Researcher: The target is a bacterial HicA family toxin from a type II toxin-antitoxin system, and the binder is a nanobody.

Target sequence: MAKIPAFSSKDLEKALHNLGFTVDKSKGKGGHYKAKCPAEIVLQPGQKSFIIIPHTKEIYENLRNKILKEVKNFRFTEEQFLEALKK

Starting nanobody: QVQLQESGGGLVQAGGSLRLSCAASGNLNSNNTMGWYRQAPGKEREFVASINSEDDIFYADSVKGRFTISRDNAKNTVYLQMNSLKPEDTAVYYCAVFLYTFGGRLRIHNYWGQGTQVTVSS

A model of the two together, with the target as the first chain:
Amino acid sequence: MAKIPAFSSKDLEKALHNLGFTVDKSKGKGGHYKAKCPAEIVLQPGQKSFIIIPHTKEIYENLRNKILKEVKNFRFTEEQFLEALKK
Amino acid sequence: QVQLQESGGGLVQAGGSLRLSCAASGNLNSNNTMGWYRQAPGKEREFVASINSEDDIFYADSVKGRFTISRDNAKNTVYLQMNSLKPEDTAVYYCAVFLYTFGGRLRIHNYWGQGTQVTVSS
């Protein structure tokens, strides 16, 4: 299984857009952007409807793995995320 | 177009078991997710279980340990084995197929079955 490549917060934003998330760049506490999941995804009760896009220059391996796990929790495959990163 | 046909619903006593099946036909691609959702009267449809094209399996917290999803890719059929059923599992159960295509961005195409009633009596 291929290792997730390094990506920036900008790469992540584009990848989530390519997966159908809607990125909300409105200011809030902490300055993080939220990417709301596609409407087609039916969530379980209590599941948050968004992924946080970190405002950091560097996304280290531990955070990249956490982000992949979050994307998979919206029932996307690793391959779909990798494809979205390439676009 | 994708057509979905559920079967296996019915009336069962609490603690009992049912097995739901859903056969998909039409233009499927290999990049799909099959799943089960349910809707009780007066409530929103909620996620129950899914299996994606990498065979990752996801369950709602309320059914973990009791329900098992599986699929037969040769038959384009998804199953839901429901054990230890409770009255709160009573709902119309819907099969869904989500097809994923790329044409600039990922597009999700949702197809839903007509639903099968599951009723769990005390």
């Amino acid at each position: 299984m291929a290792k997730i490549p390094a990506f920036s917060s900008k790469d992540l934003e584009k990848a989530l857009h390519n997966l159908g998330f809607t990125v909300d760049k409105s200011k809030g506490k902490g300055g993080h952007y939220k990417a709301k999941c596609p409407a087609e995804i039916v969530l379980q009760p209590g599941q948050k409807s968004f992924i946080i896009i970190p405002h950091t220059k560097e996304i280290y391996e531990n955070l990249r793995n956490k982000i992949l796990k979050e994307v998979k929790n919206f029932r996307f495959t690793e391959e779909q995320f990798l494809e979205a990163l390439k676009k | 177009q994708v057509q979905l046909q559920e079967s296996g619903g019915g009336l069962v006593q609490a603690g009992g078991s049912l097995r739901l099946s859903c056969a998909a036909s039409g233009n499927l691609n290999s990049n799909n997710t099959m799943g089960w959702y349910r809707q009780a009267p007066g409530k929103e449809r909620e996620f129950v279980a899914s299996i994606n094209s990498e065979d990752d399996i996801f369950y709602a917290d309320s059914v973990k340990g009791r329900f098992t999803i599986s699929r037969d890719n040769a038959k384009n059929t998804v199953y839901l084995q429901m054990n230890s059923l409770k009255p709160e599992d009573t709902a119309v159960y819907y099969c869904a197929v989500f097809l994923y295509t790329f044409g600039g961005r990922l597009r999700i195409h949702n197809y839903w079955g007509q639903g099968t009633q599951v009723t769990v009596s005390s």

Which site are we discussing?

Modeller: A surface of helices and loops, roughly target residues 17–21, 38–45 and 69–87. Both chains are numbered sequentially, without an antibody scheme. All structures are predicted, and each verdict on binding is computed from their interfaces, not measured. The starting nanobody has no reliable placement on the target.

Researcher: What does L106G in the nanobody's CDR3 do?

Modeller: Predicted affinity is essentially unchanged. Glycine removes a hydrophobic side chain, but neither version docks convincingly, so there are no contacts to compare. The starting design stays.

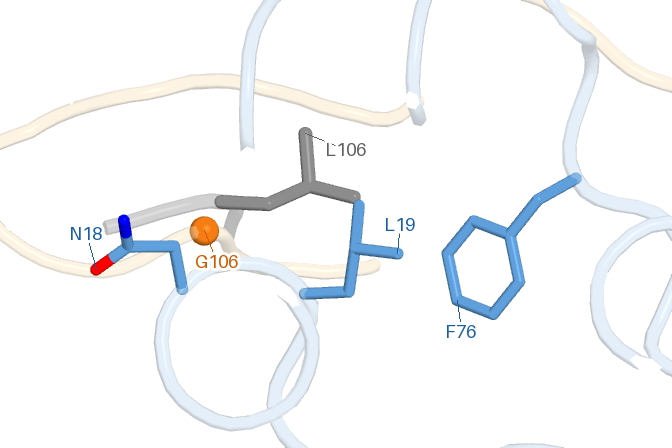
L106G near target N18, L19 and F76, with the old side chain gray, the new one orange and target residues blue. In every panel, a dashed line is a polar contact in that particular model; the description keeps to bonds found in a majority of the models.

Researcher: And S50D/E54L in CDR2?

Modeller: That variant scores below the start. It adds one carboxylate and removes another, but with the pose still uncertain, neither substitution can be singled out.

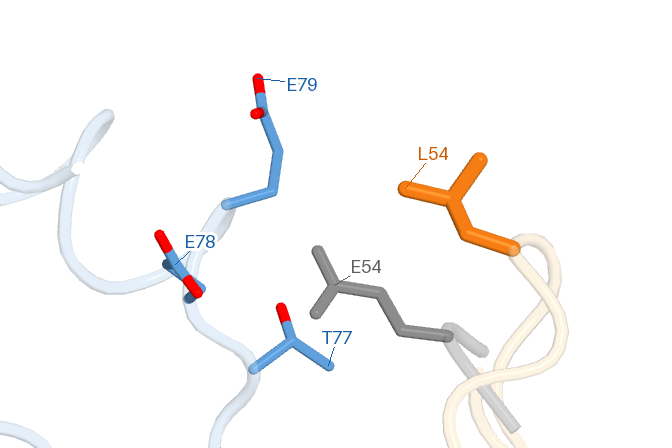
E54L beside target T77, E78 and E79.

Researcher: What about Y59T, also in CDR2?

Modeller: It is predicted to be tolerated, with no real gain. Replacing the aromatic ring with a small polar group leaves the placement unresolved, and we keep the start.

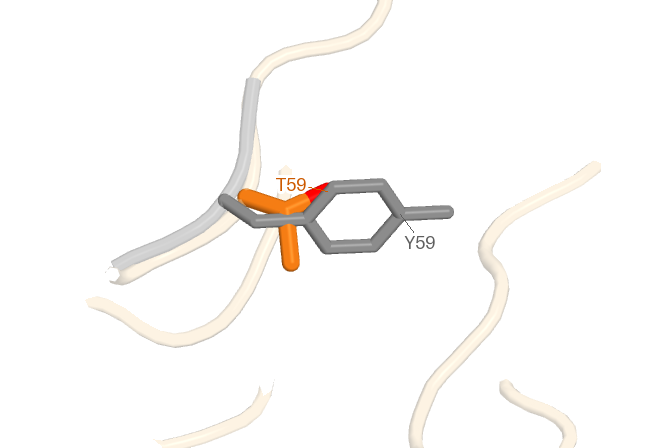
Y59T, with no target residue close enough to draw.

Researcher: How does F98L/N110Q in CDR3 fare?

Modeller: It is predicted to bind better and becomes the best design so far. A credible pose emerges, with L98 grazing target I41 and Q110 resting against target E40. The smaller leucine or the longer glutamine may help the loop settle, but their contributions cannot be separated.

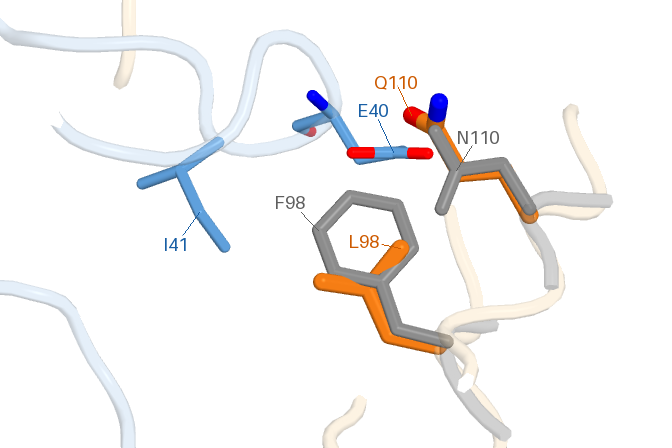
F98L/N110Q with target E40 and I41.

Researcher: On that background, what does R105L do?

Modeller: Predicted affinity decreases. This CDR3 arginine lies against target H17 and N18 and hydrogen-bonds to the H17 backbone. Leucine keeps the packing, but its side chain cannot donate a hydrogen bond, which probably explains the decline.

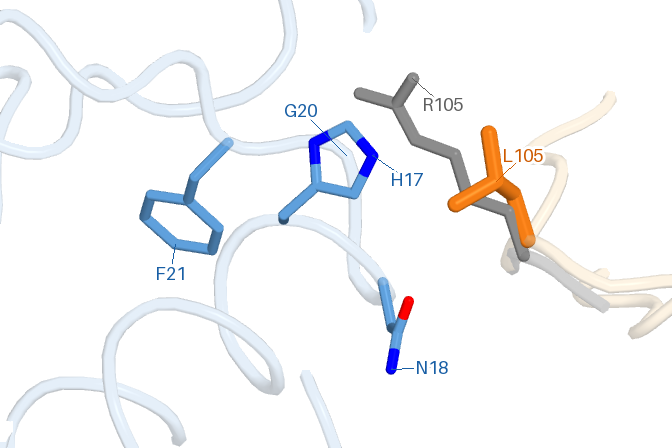
R105L with target H17, N18, G20 and F21.

Researcher: And F58E in CDR2?

Modeller: It is predicted to destabilize the complex. The phenylalanine rests on target K72 and N73. Glutamate instead forms a salt bridge with target R75 and a hydrogen bond with target Q44, which the nanobody's Y59 backbone also reaches. However, framework E46 loses target P45, and framework F47 loses its packing and backbone hydrogen bond with target L43. The new polar contacts apparently do not repay those losses.

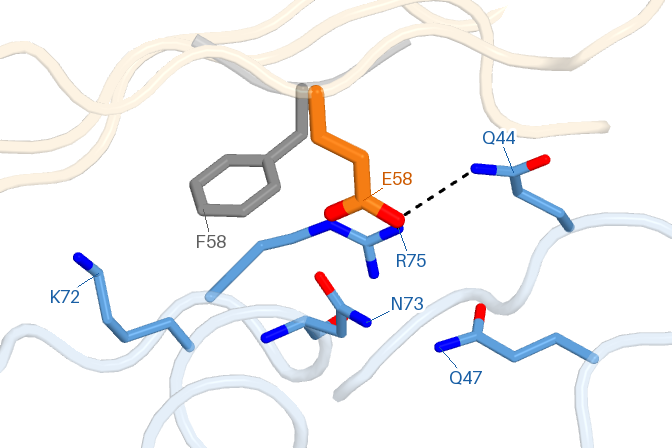
F58E among target Q44, Q47, K72, N73 and R75.

Researcher: What happens with N52T?

Modeller: It scores far below the best design so far. This CDR2 asparagine sits against target T77, and with threonine the model loses a dependable pose. Branching near the backbone might disturb the loop, though one packing contact hardly explains so large an effect.

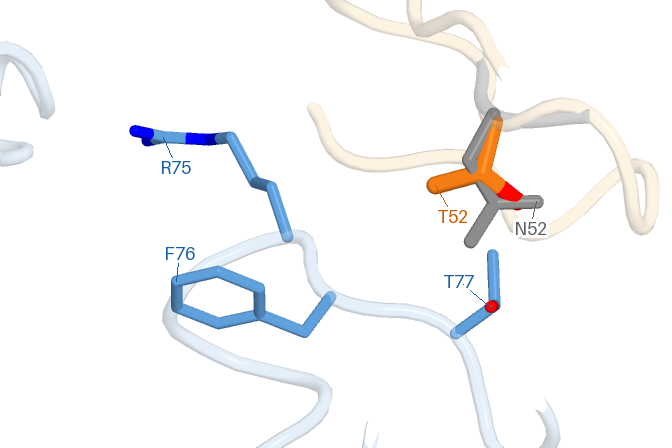
N52T near target R75, F76 and T77.

Researcher: How about I108L in CDR3?

Modeller: The variant is predicted to bind worse. Isoleucine nestles among target P38, E40, I41 and F76, whereas leucine leaves the docking uncertain. They are isomers, so this largely hydrophobic patch seems sensitive to shape.

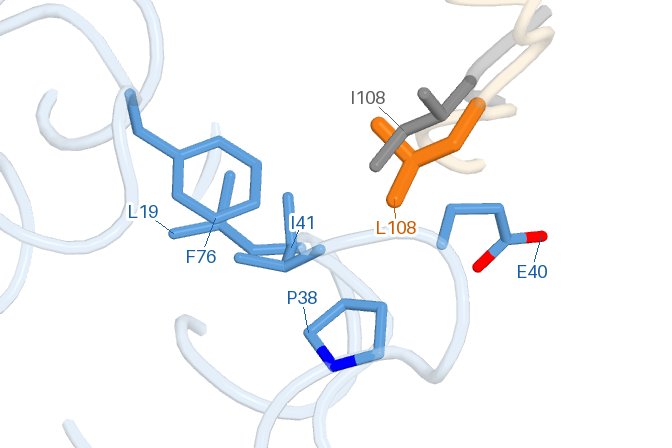
I108L with target L19, P38, E40, I41 and F76.

Researcher: What of F58W/L106I?

Modeller: The pair is predicted to be very damaging. Beforehand, F58 contacts target K72 and N73, while L106 touches target L19 and F76 and shares a backbone hydrogen bond with target N18. Afterwards, no pose is trustworthy. The larger ring, the shifted branch or both could be responsible.

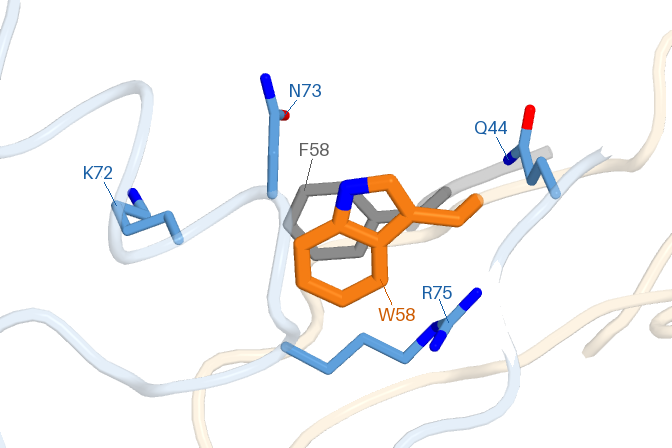
F58W with target Q44, K72, N73 and R75.

Researcher: And S50D/F58D?

Modeller: Predicted affinity decreases sharply. S50 only brushes target R75, and F58 provides the packing against target K72 and N73. Two aspartates might seem suited to such basic neighbours, yet the placement becomes unreliable. Losing the ring or crowding negative charges may contribute.

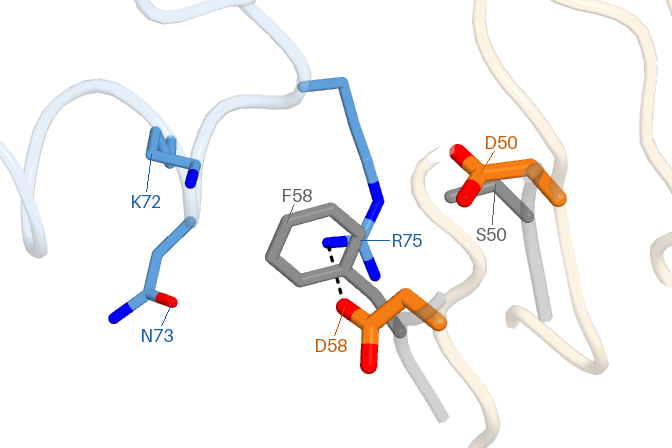
S50D/F58D near target K72, N73 and R75.

Researcher: What does L106M do?

Modeller: It is predicted to stabilize the complex greatly, and we carry it forward with F98L/N110Q. Methionine retains leucine's backbone hydrogen bond to target N18 and its packing with L19 and F76, and also reaches Q80. The nanobody's L98 now leans on target R75. A longer, flexible, unbranched side chain plausibly fits this surface more closely. The earlier glycine says little about that fit, since its background had no settled pose.

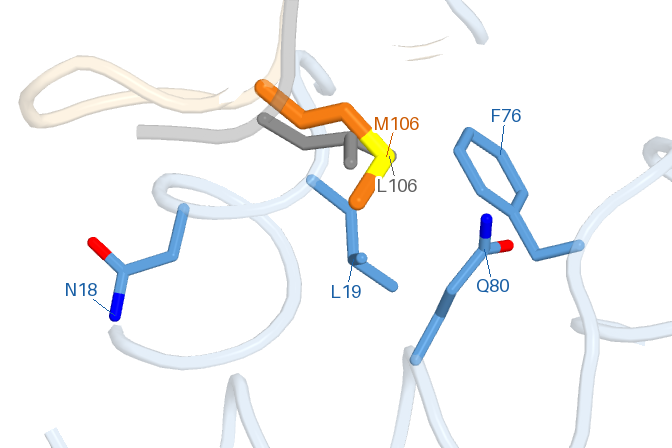
L106M with target N18, L19, F76 and Q80.

Researcher: What about T33S in CDR1?

Modeller: It scores below the L106M design. Threonine just touches target R75, while serine makes no consistent contact, and the nanobody's L98 loses R75 too. The missing methyl group may help organize the packing around that arginine.

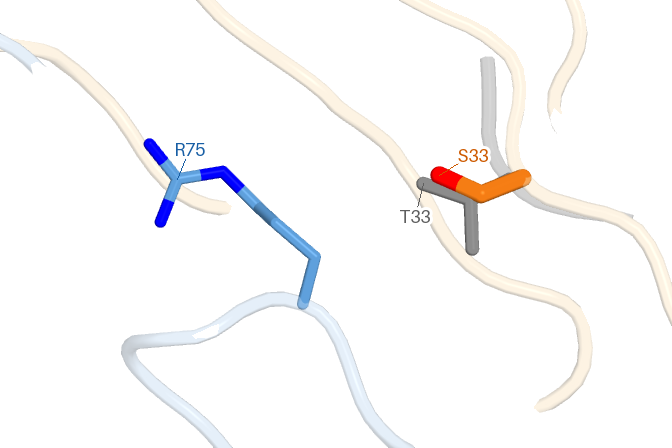
T33S beside target R75.

Researcher: How does Q110K fare?

Modeller: It is predicted to bind worse. Like glutamine, lysine touches target E40 and hydrogen-bonds to its backbone, but no salt bridge appears. Elsewhere, the nanobody's F47 trades its packing and backbone bond with target L43 for contact with V42, D56 loses target K72, and F58 gains target R75. That rearrangement may be the cost.

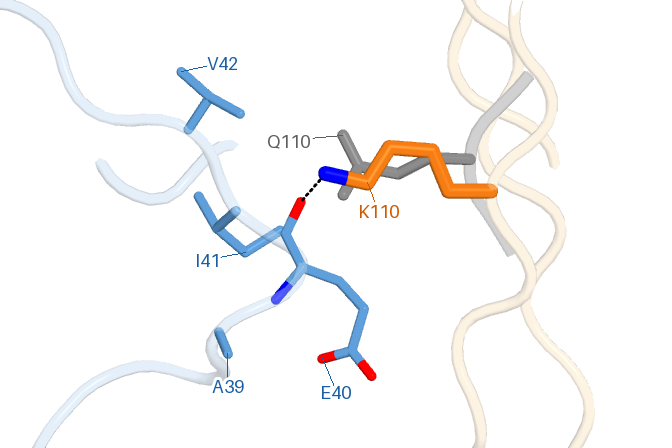
Q110K with target A39, E40, I41 and V42.

Researcher: And Y100H in CDR3?

Modeller: It is predicted to destabilize the complex severely. Tyrosine lies against target F76 and Q80 and hydrogen-bonds to the backbone of target R75. With histidine, the pose becomes doubtful, perhaps because the shorter ring cannot provide both packing and hydrogen-bonding reach.

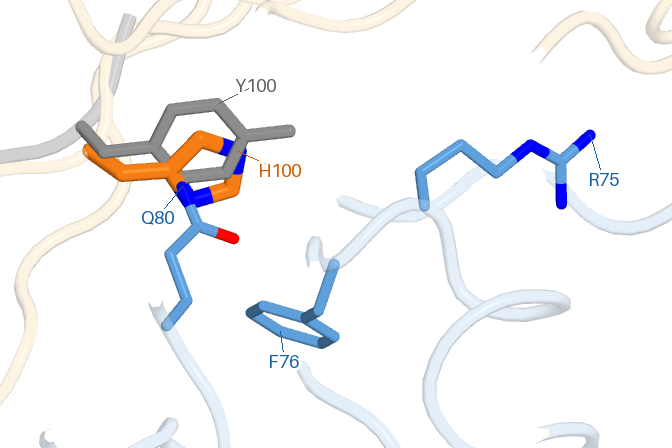
Y100H with target R75, F76 and Q80.

Researcher: What happens with F58D/I108L?

Modeller: Predicted affinity decreases. D58 exchanges the ring's contacts with target K72 and N73 for a salt bridge to R75 and a hydrogen bond to Q44. L108 keeps only target E40, losing P38, I41 and F76. In CDR1, N31 gains target Q80 and T33 bonds to the target R75 backbone, but framework contacts with target L43 and P45 disappear. This resembles F58E, although either substitution could contribute.

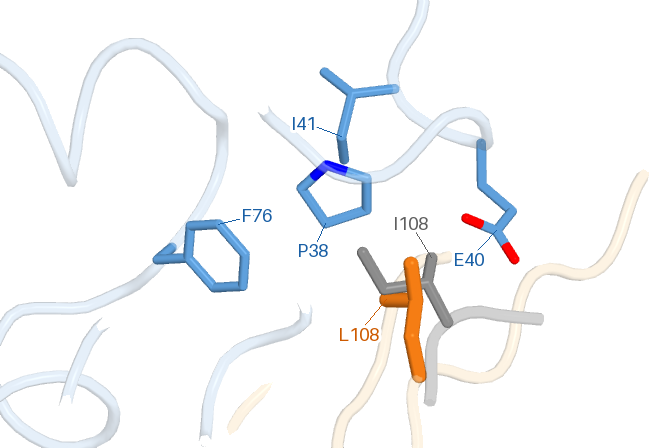
I108L with target P38, E40, I41 and F76.

Researcher: What about Y100P?

Modeller: It scores far below the best design so far, and no convincing pose remains. Proline offers neither tyrosine's hydroxyl for the target R75 backbone nor its aromatic face for F76 and Q80, and it constrains the loop. Together with histidine, this suggests the whole tyrosine side chain matters.

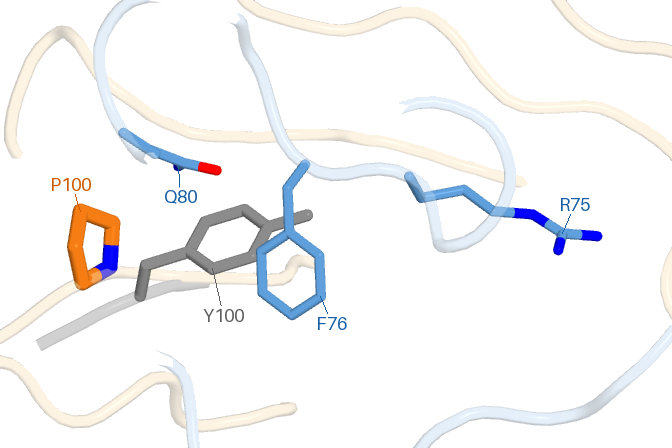
Y100P with target R75, F76 and Q80.

Researcher: And E54R in CDR2?

Modeller: The variant is predicted to bind much worse. Glutamate, despite sitting near the like charge of target E79, hydrogen-bonds to the backbones of E78 and E79. Arginine keeps the contact with target T77 and forms a salt bridge with E79, but loses those bonds. The nanobody's D56, F58 and L98 also lose target K72, N73 and R75 respectively, though F58 picks up R75. The glutamate probably caps the start of a helix, where exposed backbone NH groups need an acceptor.

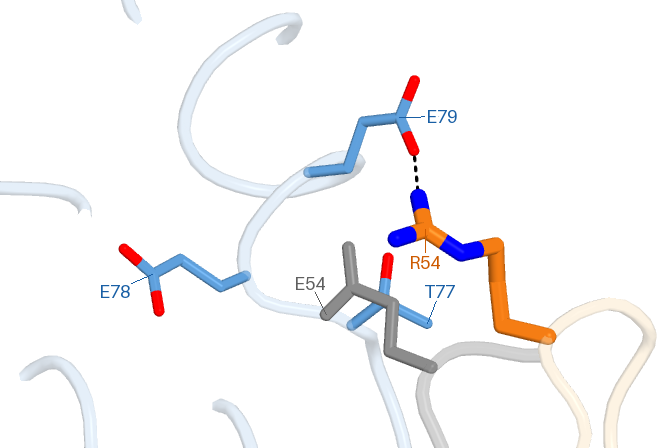
E54R with target T77, E78 and E79.

Researcher: What does L98S do?

Modeller: It is predicted to be damaging. Leucine packs against target R75, whereas serine has no lasting contact. The nanobody's Y100 loses its bond to the R75 backbone, D56 loses target K72, and F58 moves from target N73 to R75, while N31 gains target Q80. Leucine's nonpolar bulk seems to support the neighbouring interactions.

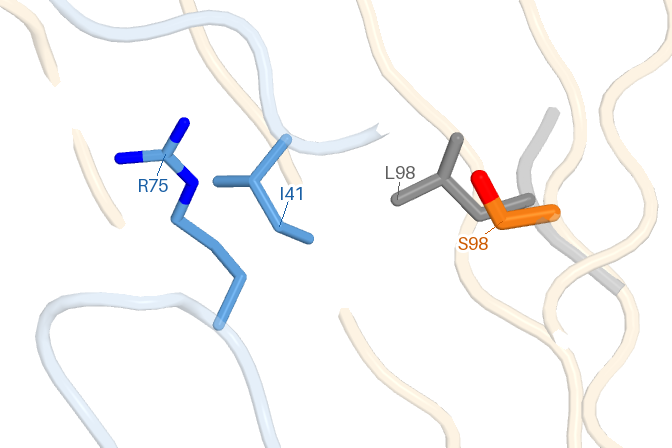
L98S with target I41 and R75.

Researcher: How does F102W in CDR3 fare?

Modeller: Predicted affinity increases, so it is kept. Phenylalanine only skims target N18. Tryptophan spreads across target N18, L19, E83, A84 and K87 and hydrogen-bonds to E83. Its larger ring and indole NH likely outweigh a new close approach between the nanobody's E54 and the similarly charged target E78.

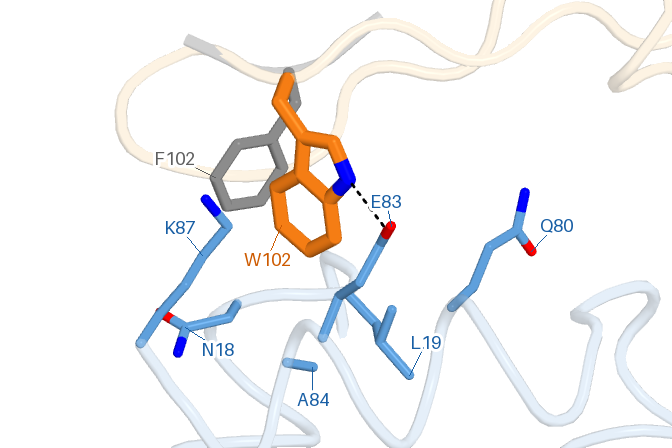
F102W with target N18, L19, Q80, E83, A84 and K87.

Researcher: Which design is best overall?

Modeller: The one carrying F98L/F102W/L106M/N110Q. It is predicted to bind far better than the start, with a confidently modelled interface.

Final nanobody: QVQLQESGGGLVQAGGSLRLSCAASGNLNSNNTMGWYRQAPGKEREFVASINSEDDIFYADSVKGRFTISRDNAKNTVYLQMNSLKPEDTAVYYCAVLLYTWGGRMRIHQYWGQGTQVTVSS

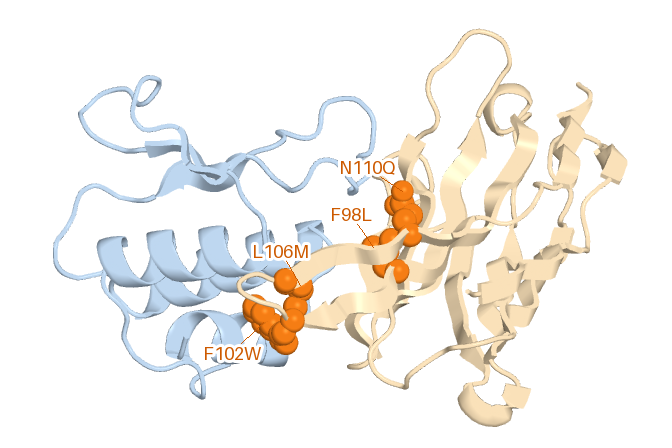
The final complex, with the target pale blue, the nanobody pale orange and side chains that differ from the start as orange spheres.

Researcher: So what does this target want from a binder?

Modeller: The predictions favor a CDR3 that covers the surface around target L19 and F76 with well-fitted hydrophobic side chains: Y100, W102, flexible M106 and beta-branched I108, with L98 against target R75. They also favor hydrogen bonds to the target backbone, from Y100 to R75, R105 to H17, G20 and F21, and Q110 to E40.

In CDR2, they favor N52 against target T77, an acceptor such as E54 at the backbone of target E78 and E79, D56 paired with target K72, and phenylalanine at 58. The framework contributes too, particularly F47 along target L43.

Avoid shrinking the nanobody's T33, L98 or Y100, or assuming that similar side chains are interchangeable. Be wary of choosing charges simply to oppose the target's: each variant here that gains a salt bridge at the substituted position also loses packing and backbone hydrogen bonds, and is predicted to bind worse.